The target is a CBS domain-containing protein from Halobacteria, possibly a single domain of it: MPVGDLATEDVVTVDPSTTIKEIAQQFSSEGVGSVVVVEDGEPRGIVTDREIALAVGEHDDISEMTAEDVMAENPETINQNEEGFAVAKKLGEAKVRRLPVVDDDGKLVGIVTLDDVVATVGEEMTSIADVIESQSPGYSA
The starting binder is a 92-residue minibinder: GEEEELLREIREMSDVLKYISNHEDMSKLSNDEFYELLLLLFFSREFFVKFARFYLKHNNKELKEMMKIFRKNFEEFERELLRSIDSRDFKY

In silico complex, binder last:
């Protein structure tokens, strides 16, 4: 099972200069809990509600703060052609819930989450079971 | 024979999945223990595919019934694992 089958291509991105107010608006409007900070097509960071909450606690005025100011820098990534076991291992070793997915040039092509990994294996099991049921002539219920 | 061994193996794996689902609070596991269960999820998928191929080749009714039980226990295991993700602390 390649990583590309586990990943969502509909990843929400921002550039480094995007304000955290704009990022919070993206969380609400897109229904997401994180954005990938991208420069020249490459992931530079990740901003979650955790990073914004920490900034609120550390600074008197956050109105001009940007993605670059608050992001978790240089996130672990995974290549779209790697196998699903590699995703599980990287998620565990990095202690993260998600990984940006990149192509061979390091360009962002999606995001994979621990939630999606678990759900996708379950969906695959269902599909296999349905094939078995369709291929079982002569058995009666 | 080979069929009897496969029936025993699928039953044993199914029982392991059921036991873990019923006796482990996955939200309290260490990160290492949690990732062992994630690997078990992948091994269980590979295991199921192996037995599905044998069934399609040999058309064994008992194996088909055991695969249905395995699927049910796997779905419970998967559901509990998925539920536990929200309770864990992640870097991002």
């Amino acid at each position: 099972m390649p990583v590309g089958d586990l990943a969502t291509e509909d990843v929400v991105t921002v550039d480094p200069s995007t304000t955290i107010k704009e990022i919070a608006q993206q969380f609400s409007s897109e229904g997401v809990g994180s954005v990938v900070v991208v420069e020249d097509g490459e992931p530079r960071g990740i901003v979650t509600d955790r990073e914004i909450a920490l900034a609120v606690g550390e600074h008197d005025d956050i109105s001009e703060m940007t993605a670059e100011d608050v992001m978790a820098e240089n996130p672990e990534t995974i290549n779209q052609n790697e196998e699903g076991f590699a995703v599980a291992k990287k998620l565990g070793e990095a202690k993260v819930r998600r990984l940006p997915v990149v192509d061979d040039d390091g360009k962002l092509v999606g995001i994979v989450t621990l939630d999606d990994v678990v759900a996708t294996v379950g969906e695959e099991m269902t599909s296999i079971a349905d094939v078995i049921e369709s291929q079982s002539p002569g058995y009666s219920a | 024979g080979e069929e009897e061994e496969l029936l025993r193996e699928i039953r044993e794996m199914s029982d392991v999945l059921k036991y873990i689902s019923n006796h482990e609070d996955m939200s309290k596991l260490s990160n290492d223990e949690f990732y062992e269960l994630l690997l078990l999820l992948f091994f269980s998928r590979e295991f199921f595919v192996k037995f599905a191929r044998f069934y399609l080749k040999h058309n064994n009714k008992e194996l088909k019934e055991m695969m249905k039980i395995f699927r049910k226990n796997f779905e419970e295991f998967e559901r509990e694992l998925l539920r536990s993700i929200d309770s864990r602390d992640f870097k991002y």

The binder covers a mostly helical face of the target with its second and third helices, plus a short tail at its C-terminal end. Nonpolar side chains do most of the work. On helix 2, the binder's Phe42 reaches the target's Gly84, Phe85, Ala88, Val117 and Val121, while Phe48 meets Met125, Ile128, Ala129 and Ile132. On helix 3, Phe70, Phe74 and Ile85 add to this greasy surface. Charged pairs sit among them: binder Arg45 with target Glu124, Lys68 with Glu133, and Asp86 with Arg97. In the tail, Phe90 and Tyr92 lie against the target's Val96. Everything below, from the structures to the verdicts on binding, comes from computer models; nothing was measured in a lab.

The first mutant carries R45Y + N59L. Predicted binding is improved, and both substitutions carry forward. Position 45 is on helix 2, where Arg45 pairs with target Glu124 and lies along Val121 and Met125. Tyr45 gives up the salt bridge but keeps those neighbors and adds Met1 and Ile128. In the loop between helices 2 and 3, Leu59 makes firmer contact with target Pro137 than Asn59 did. The extra nonpolar contact at both places may help, though the two effects can't be separated.

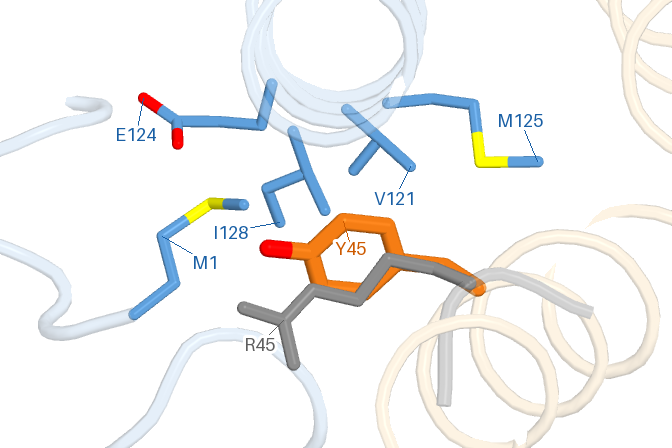
R45Y in close-up, with the old side chain in gray, the new one in orange and target residues Met1, Val121, Glu124, Met125 and Ile128 in blue. The close-ups each come from a single predicted structure, whose polar contacts are dashed; some don't hold up in repeat predictions, and the text doesn't count them.

Next comes F42E + I85V + D89F. This mutant is expected to be a weaker binder, so the running best stays as it was. Phe42 sits in the middle of helix 2, against the target's Phe85 and two valines; Glu42 keeps only faint contact there. Val85, on helix 3, still meets target Arg97 but loses Leu114 and Asp115. In the tail, Phe89 lies against Arg50, where Asp89 had formed a salt bridge. A likely contributor is the negative charge of Glu42, a poor match for nonpolar surroundings, but all three substitutions could share the blame.

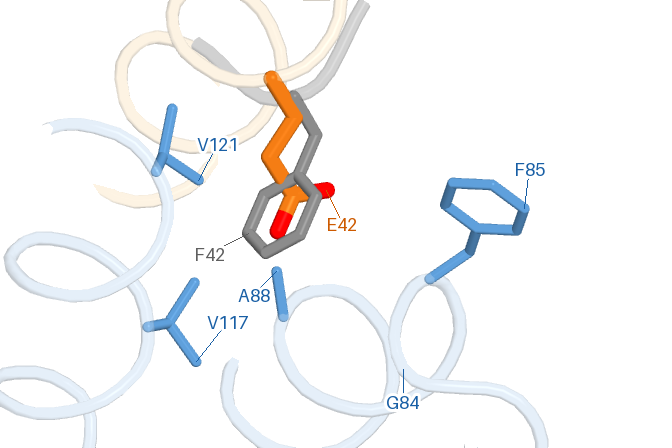
F42E in close-up, with target residues Gly84, Phe85, Ala88, Val117 and Val121.

The next mutant, F42M + L56Q + R71F, returns to the same helix 2 position. It is predicted to improve binding and becomes the running best. Met42 stays against target Gly84, Phe85 and Val121, though it loses Ala88 and Val117. Gln56, near the end of helix 2, has only marginal contact, as Leu56 did. On helix 3, Arg71 gives up a salt bridge with target Asp130, and Phe71 instead covers Met125, Thr126 and Ala129. That added nonpolar contact may be part of the gain, but no single substitution can be credited.

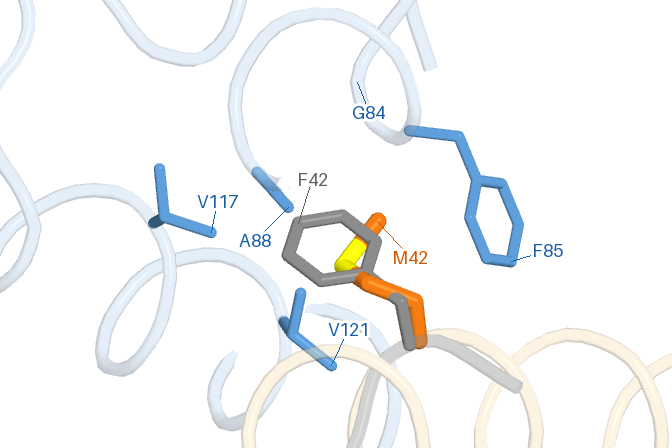
F42M in close-up, with target residues Gly84, Phe85, Ala88, Val117 and Val121.

Y35F + K61P follows, one substitution on helix 2 and one on helix 3. Predicted binding is improved again, and both are kept. Tyr35 touches target Leu91 and Gly92, and its side chain hydrogen-bonds to the backbone of Val96. Phe35 loses that bond and gains contact with Lys95 and Leu114. Pro61 rests against target Pro137, just as Lys61 did. The contacts show a trade at position 35 and little change at 61, so they don't settle where the improvement comes from.

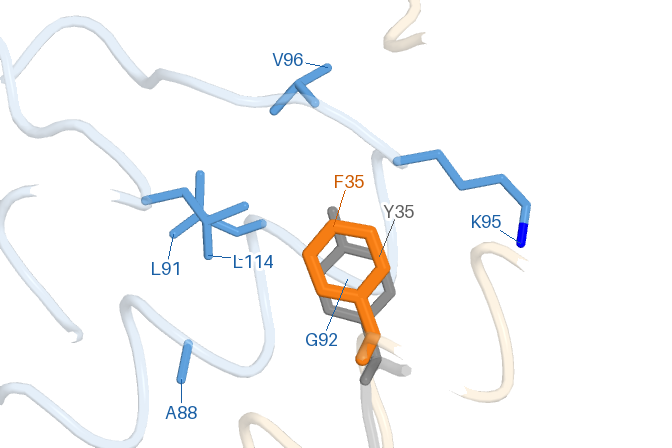
Y35F in close-up, with target residues Ala88, Leu91, Gly92, Lys95, Val96 and Leu114.

L41M + A52S changes two helix 2 positions. Predicted binding is essentially unchanged, and the running best is retained. Leu41 sits against target Val118 and Val121; Met41 holds both and adds Val117. Ser52 keeps Ala52's contact with Ile132. Elsewhere, the binder's Phe74 loses its contacts with Val121 and Gly122. Both replacements are close in size to the originals, which probably explains why so little changes.

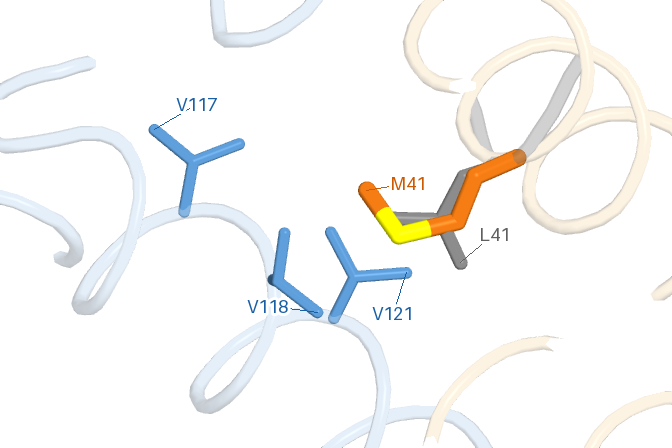
L41M in close-up, with target residues Val117, Val118 and Val121.

The next mutant combines F34W + M42Q + K68R. Predicted binding is reduced, and the substitutions are dropped. Trp34, on helix 2, still covers target Leu114. Arg68, on helix 3, forms a salt bridge with Glu133 that Lys68 lacks in the running best. Gln42, however, keeps Phe85 but loses Gly84 and Val121. A polar amide probably suits this nonpolar spot less well than methionine, although the other two substitutions may also matter.

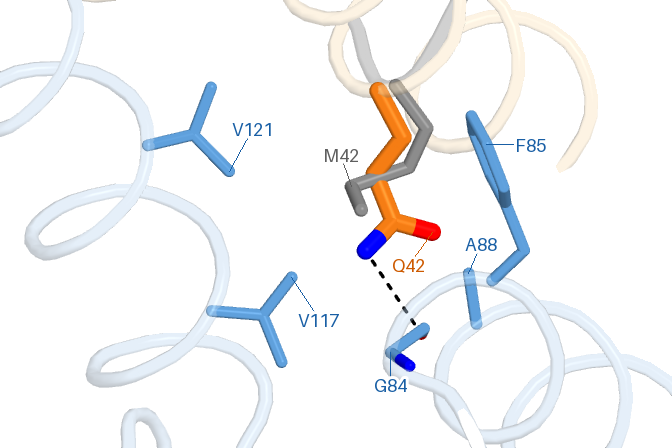
M42Q in close-up, with target residues Gly84, Phe85, Ala88, Val117 and Val121.

F70W + I85G alters two helix 3 positions. This mutant is expected to be a much weaker binder, and the running best stands. Trp70 still meets target Met125, as Phe70 did. Ile85 had reached Arg97, Leu114 and Asp115; Gly85 has no side chain to do so, leaving just a hydrogen bond from its own backbone to Arg97. The lost nonpolar contact at 85 is a plausible cause of the large drop, but the tryptophan can't be cleared.

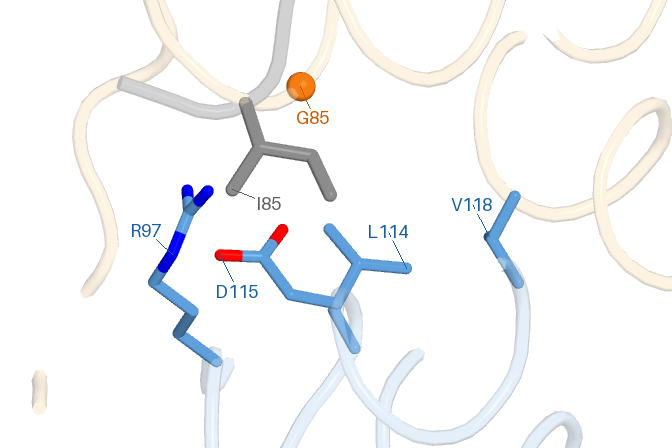
I85G in close-up, with target residues Arg97, Leu114, Asp115 and Val118.

F48L + F70Y modifies two aromatic residues, one on each of the contacting helices. The pair is predicted to impair binding and isn't adopted. Phe48 spans target Met125, Ile128 and Ala129, while the smaller Leu48 no longer reaches Ala129. Tyr70 keeps the contact with Met125 but brings a polar hydroxyl. The binder's Phe74 also loses target Gly122. The smaller side chain at 48 may account for some of the loss; the share due to Tyr70 is unknown.

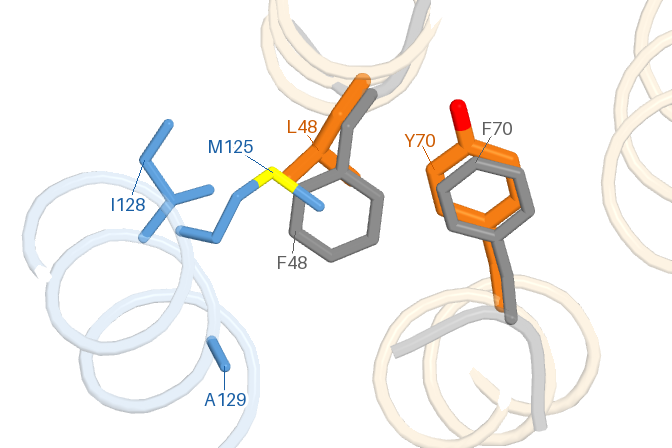
F48L and F70Y in close-up, with target residues Met125, Ile128 and Ala129.

L41E + F90Y pairs a helix 2 substitution with one in the tail. Predicted binding is reduced, so the running best remains in place. Glu41 keeps target Val121 but loses Val118. Tyr90 still touches Val96, Arg97 and Leu114, exactly as Phe90 did. The salt bridge between binder Asp32 and target Lys95 also disappears. A charged side chain beside two valines is a reasonable suspect, with the tyrosine's part left open.

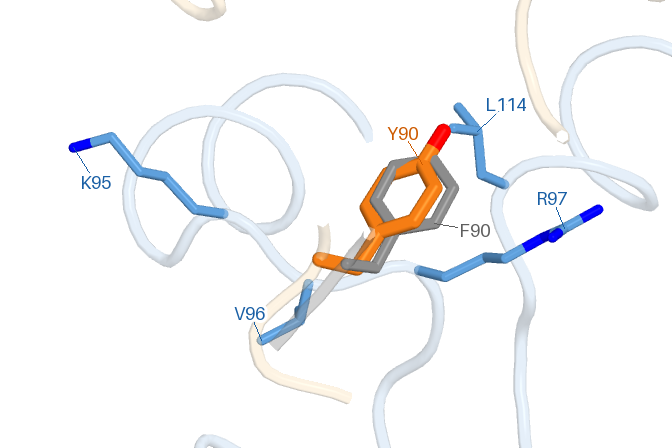
F90Y in close-up, with target residues Lys95, Val96, Arg97 and Leu114.

D89E + F90H changes two neighbors in the tail. The mutant is expected to be a weaker binder and is set aside. Asp89 forms a salt bridge with target Arg50, and Glu89 has no lasting contact despite carrying the same charge. His90 stays near Val96 and Arg97 but loses Leu114. Asp32's salt bridge with Lys95 goes too. Histidine is smaller and more polar than phenylalanine, which may weaken its hold here, though the lost pairing at 89 could count as much.

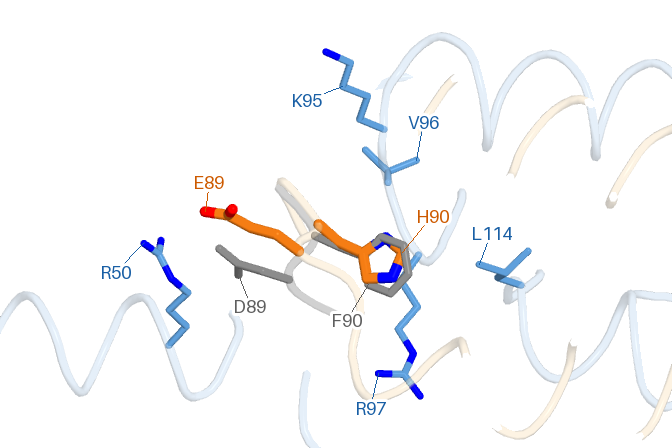
F90H and D89E in close-up, with target residues Arg50, Lys95, Val96, Arg97 and Leu114.

L41R + Y55K + L59A spreads its substitutions over helix 2 and the loop after it. Predicted binding is strongly reduced, and none of the three is kept. Arg41 still lies along target Val118 and Val121, and its side chain hydrogen-bonds to the backbone of Val118. Tyr55 had met Ile132 and Gln135 and hydrogen-bonded to Gln135's backbone; Lys55 has no steady contact at all. Ala59 keeps a trace of contact with Pro137. Losing the aromatic ring at 55 may be costly, but the charge at 41 is also a candidate.

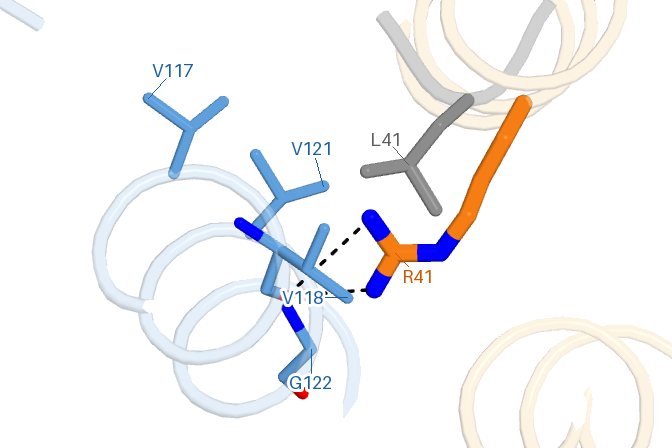
L41R in close-up, with target residues Val117, Val118, Val121 and Gly122.

H23N + L59N places one substitution on helix 1 and one in the loop. Predicted binding stays about level, and the running best is unaltered. Position 23 has no steady target contact before or after. Leu59 grazes target Pro137 and Ser140, whereas Asn59 settles against Pro137 and Gly138, and its side chain hydrogen-bonds to the backbone of Gly138 and Tyr139. The contacts don't explain why these additions bring no predicted gain.

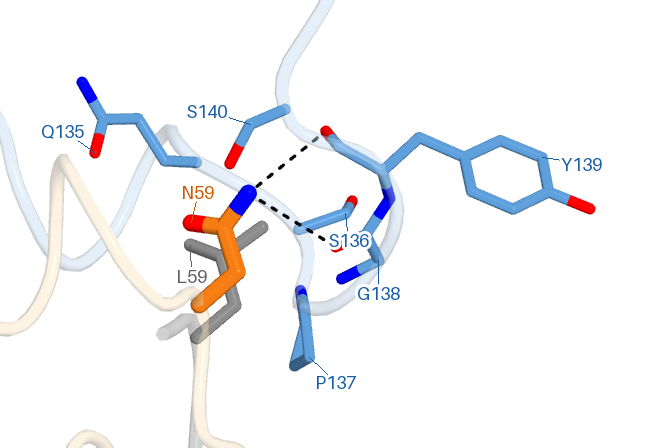
L59N in close-up, with target residues Gln135, Ser136, Pro137, Gly138, Tyr139 and Ser140.

F35D + E78D + L82Q puts polar or charged side chains at three contact positions. Predicted binding is roughly unchanged, and the mutant doesn't replace the running best. Asp35 keeps target Gly92 but loses Leu91, Lys95 and Leu114. On helix 3, Asp78 has weak contact with Val118 and Gly122, and Gln82 retains Val118 but not Asp115. The binder's Leu81 gains contact with Val118. With so much contact lost, the listed changes don't account for the level result.

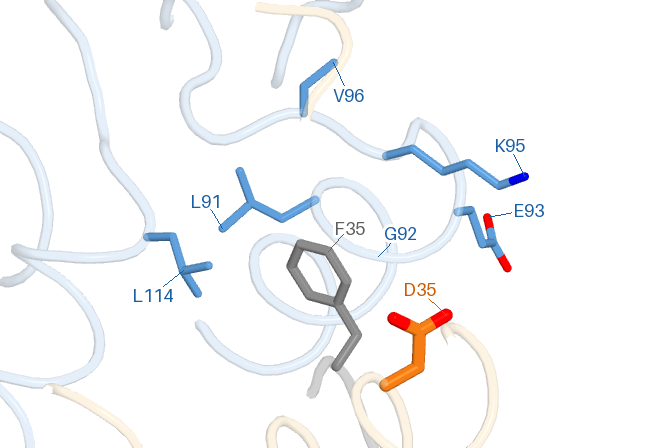
F35D in close-up, with target residues Leu91, Gly92, Glu93, Lys95, Val96 and Leu114.

D32Y + K64V + I85L touches both helices. This mutant is predicted to impair binding severely, and the running best is unchanged. Tyr32 has no steady contact where Asp32 had paired with target Lys95. Lys64 had touched Ile132, Glu133 and Pro137 and hydrogen-bonded to the backbone of Glu133; Val64 meets only Ser136. Leu85 keeps Leu114 and Asp115, while its backbone hydrogen-bonds to Arg97. The lost charge pairing at 32 may contribute, but the three effects can't be untangled.

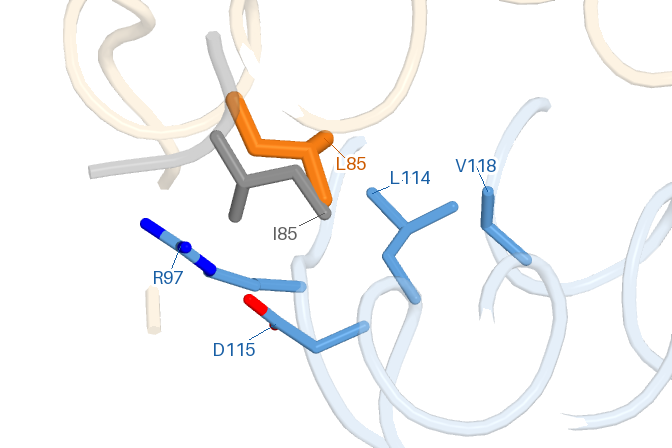
I85L in close-up, with target residues Arg97, Leu114, Asp115 and Val118.

K64M + E78Q changes two helix 3 positions. Predicted binding is much the same, so neither substitution is carried forward. Met64, like Val64 before it, gives up Lys64's contacts and meets target Ser136. Gln78 stays against Val118, adds Gly122, and its side chain hydrogen-bonds to Val118's backbone. Gains at 78 may offset losses at 64, though the contacts can't confirm that.

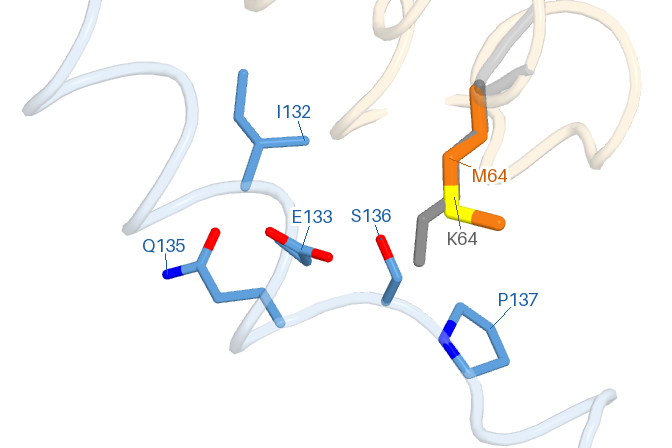
K64M in close-up, with target residues Ile132, Glu133, Gln135, Ser136 and Pro137.

F35D + Q56I + E78N brings aspartate back to position 35 in new company. Predicted binding is again about unchanged, and the running best holds. This time Asp35 forms a salt bridge with target Lys95, while Asp32 loses its own pairing with that lysine. Ile56 remains at the margin, and Asn78 has weak contact with Val118 and Gly122. The new charge pair may compensate for some lost nonpolar contact, but the earlier Asp35 mutant held level without it, so it can't be the whole story.

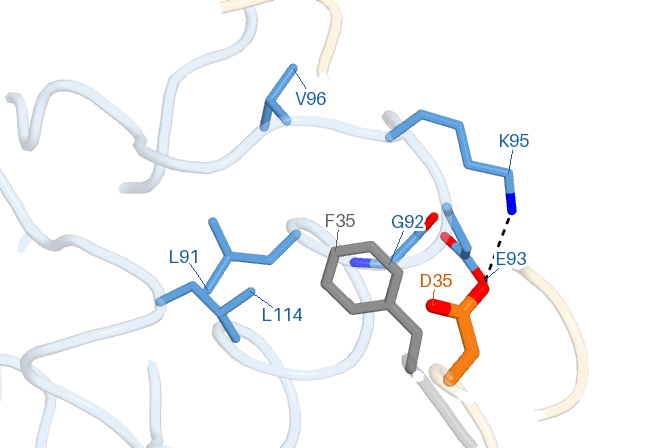
F35D in close-up, with target residues Leu91, Gly92, Glu93, Lys95, Val96 and Leu114.

M42A + F71N trims one side chain on each contacting helix. Predicted binding is reduced, and both substitutions are discarded. Ala42 still meets target Phe85 but no longer reaches Gly84 or Val121. Asn71 keeps Ala129 and loses Met125 and Thr126. Both positions lose nonpolar contact, a likely reason for the decline, with no way to apportion it.

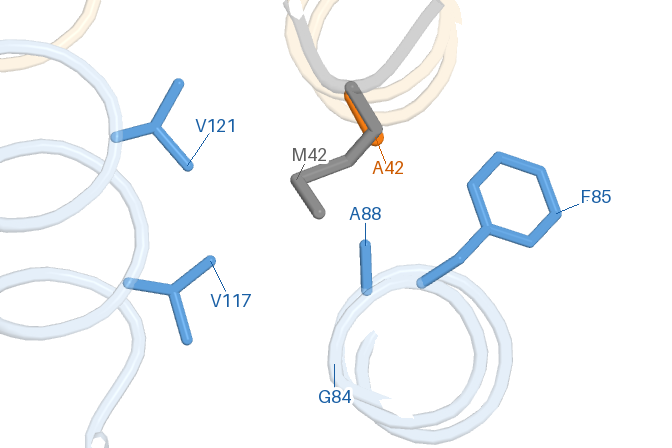
M42A in close-up, with target residues Gly84, Phe85, Ala88, Val117 and Val121.

V16E + Y45R + L82A includes a return to arginine at position 45. Predicted binding is about the same, and the running best isn't replaced. Position 16, on helix 1, has no steady target contact either way. Arg45 regains the salt bridge with target Glu124 and keeps Val121 and Met125, but loses Met1. Ala82 has slight contact with Val118 and none with Asp115. The restored charge pair may make up for contact lost elsewhere.

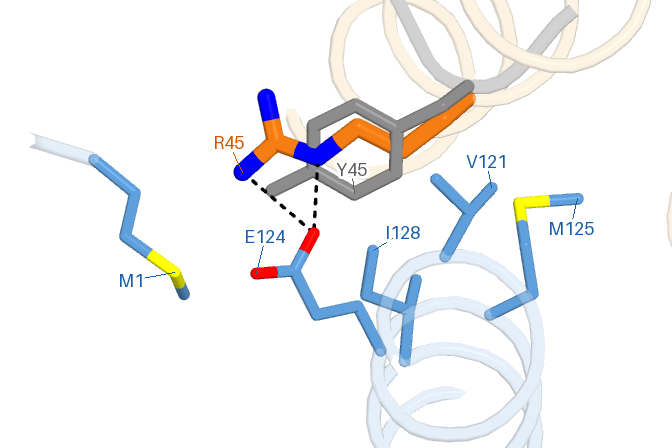
Y45R in close-up, with target residues Met1, Val121, Glu124, Met125 and Ile128.

The overall best is therefore the design that carries R45Y + N59L, F42M + L56Q + R71F and Y35F + K61P. It is expected to be a much stronger binder than the start, and its predicted interface is a confident one: GEEEELLREIREMSDVLKYISNHEDMSKLSNDEFFELLLLLMFSYEFFVKFARFYQKHLNPELKEMMKIFFKNFEEFERELLRSIDSRDFKY

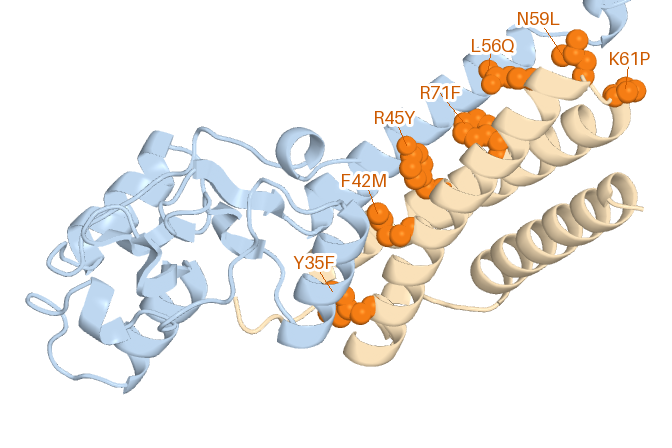
The whole final complex, with the target in pale blue, the binder in pale orange and the side chains that differ from the start shown as orange spheres.

What this target wants, according to the predictions, is a nonpolar core with a few well-placed polar partners. Position 42 gives the most consistent lesson. Methionine appears in an improved mutant, while glutamate, glutamine and alanine all appear in weaker ones, which favors a sizeable, uncharged, nonpolar side chain against the target's Phe85 and Val121. Position 41 looks similar: leucine and methionine are about equal beside Val118 and Val121, and both charged replacements come with losses. Position 85 favors isoleucine, since valine, leucine and glycine all occur in weaker mutants. Phenylalanine looks the safer choice at 48, 70, 71 and 90. All of these readings keep some doubt, because the substitutions were tested in groups.

Other positions are more forgiving. Position 35 accepts aspartate without a clear predicted cost, 45 works with either tyrosine or arginine, and 78 tolerates several polar side chains. Around the edges, the predictions favor keeping Asp89 near target Arg50, Asp32 near Lys95, and Tyr55 against Ile132 and Gln135, although none of these was tested alone. The things to avoid are charge in the nonpolar center, side chains cut too short to reach across it, and the assumption that an extra hydrogen bond will always help: Asn59 gains two with no predicted benefit.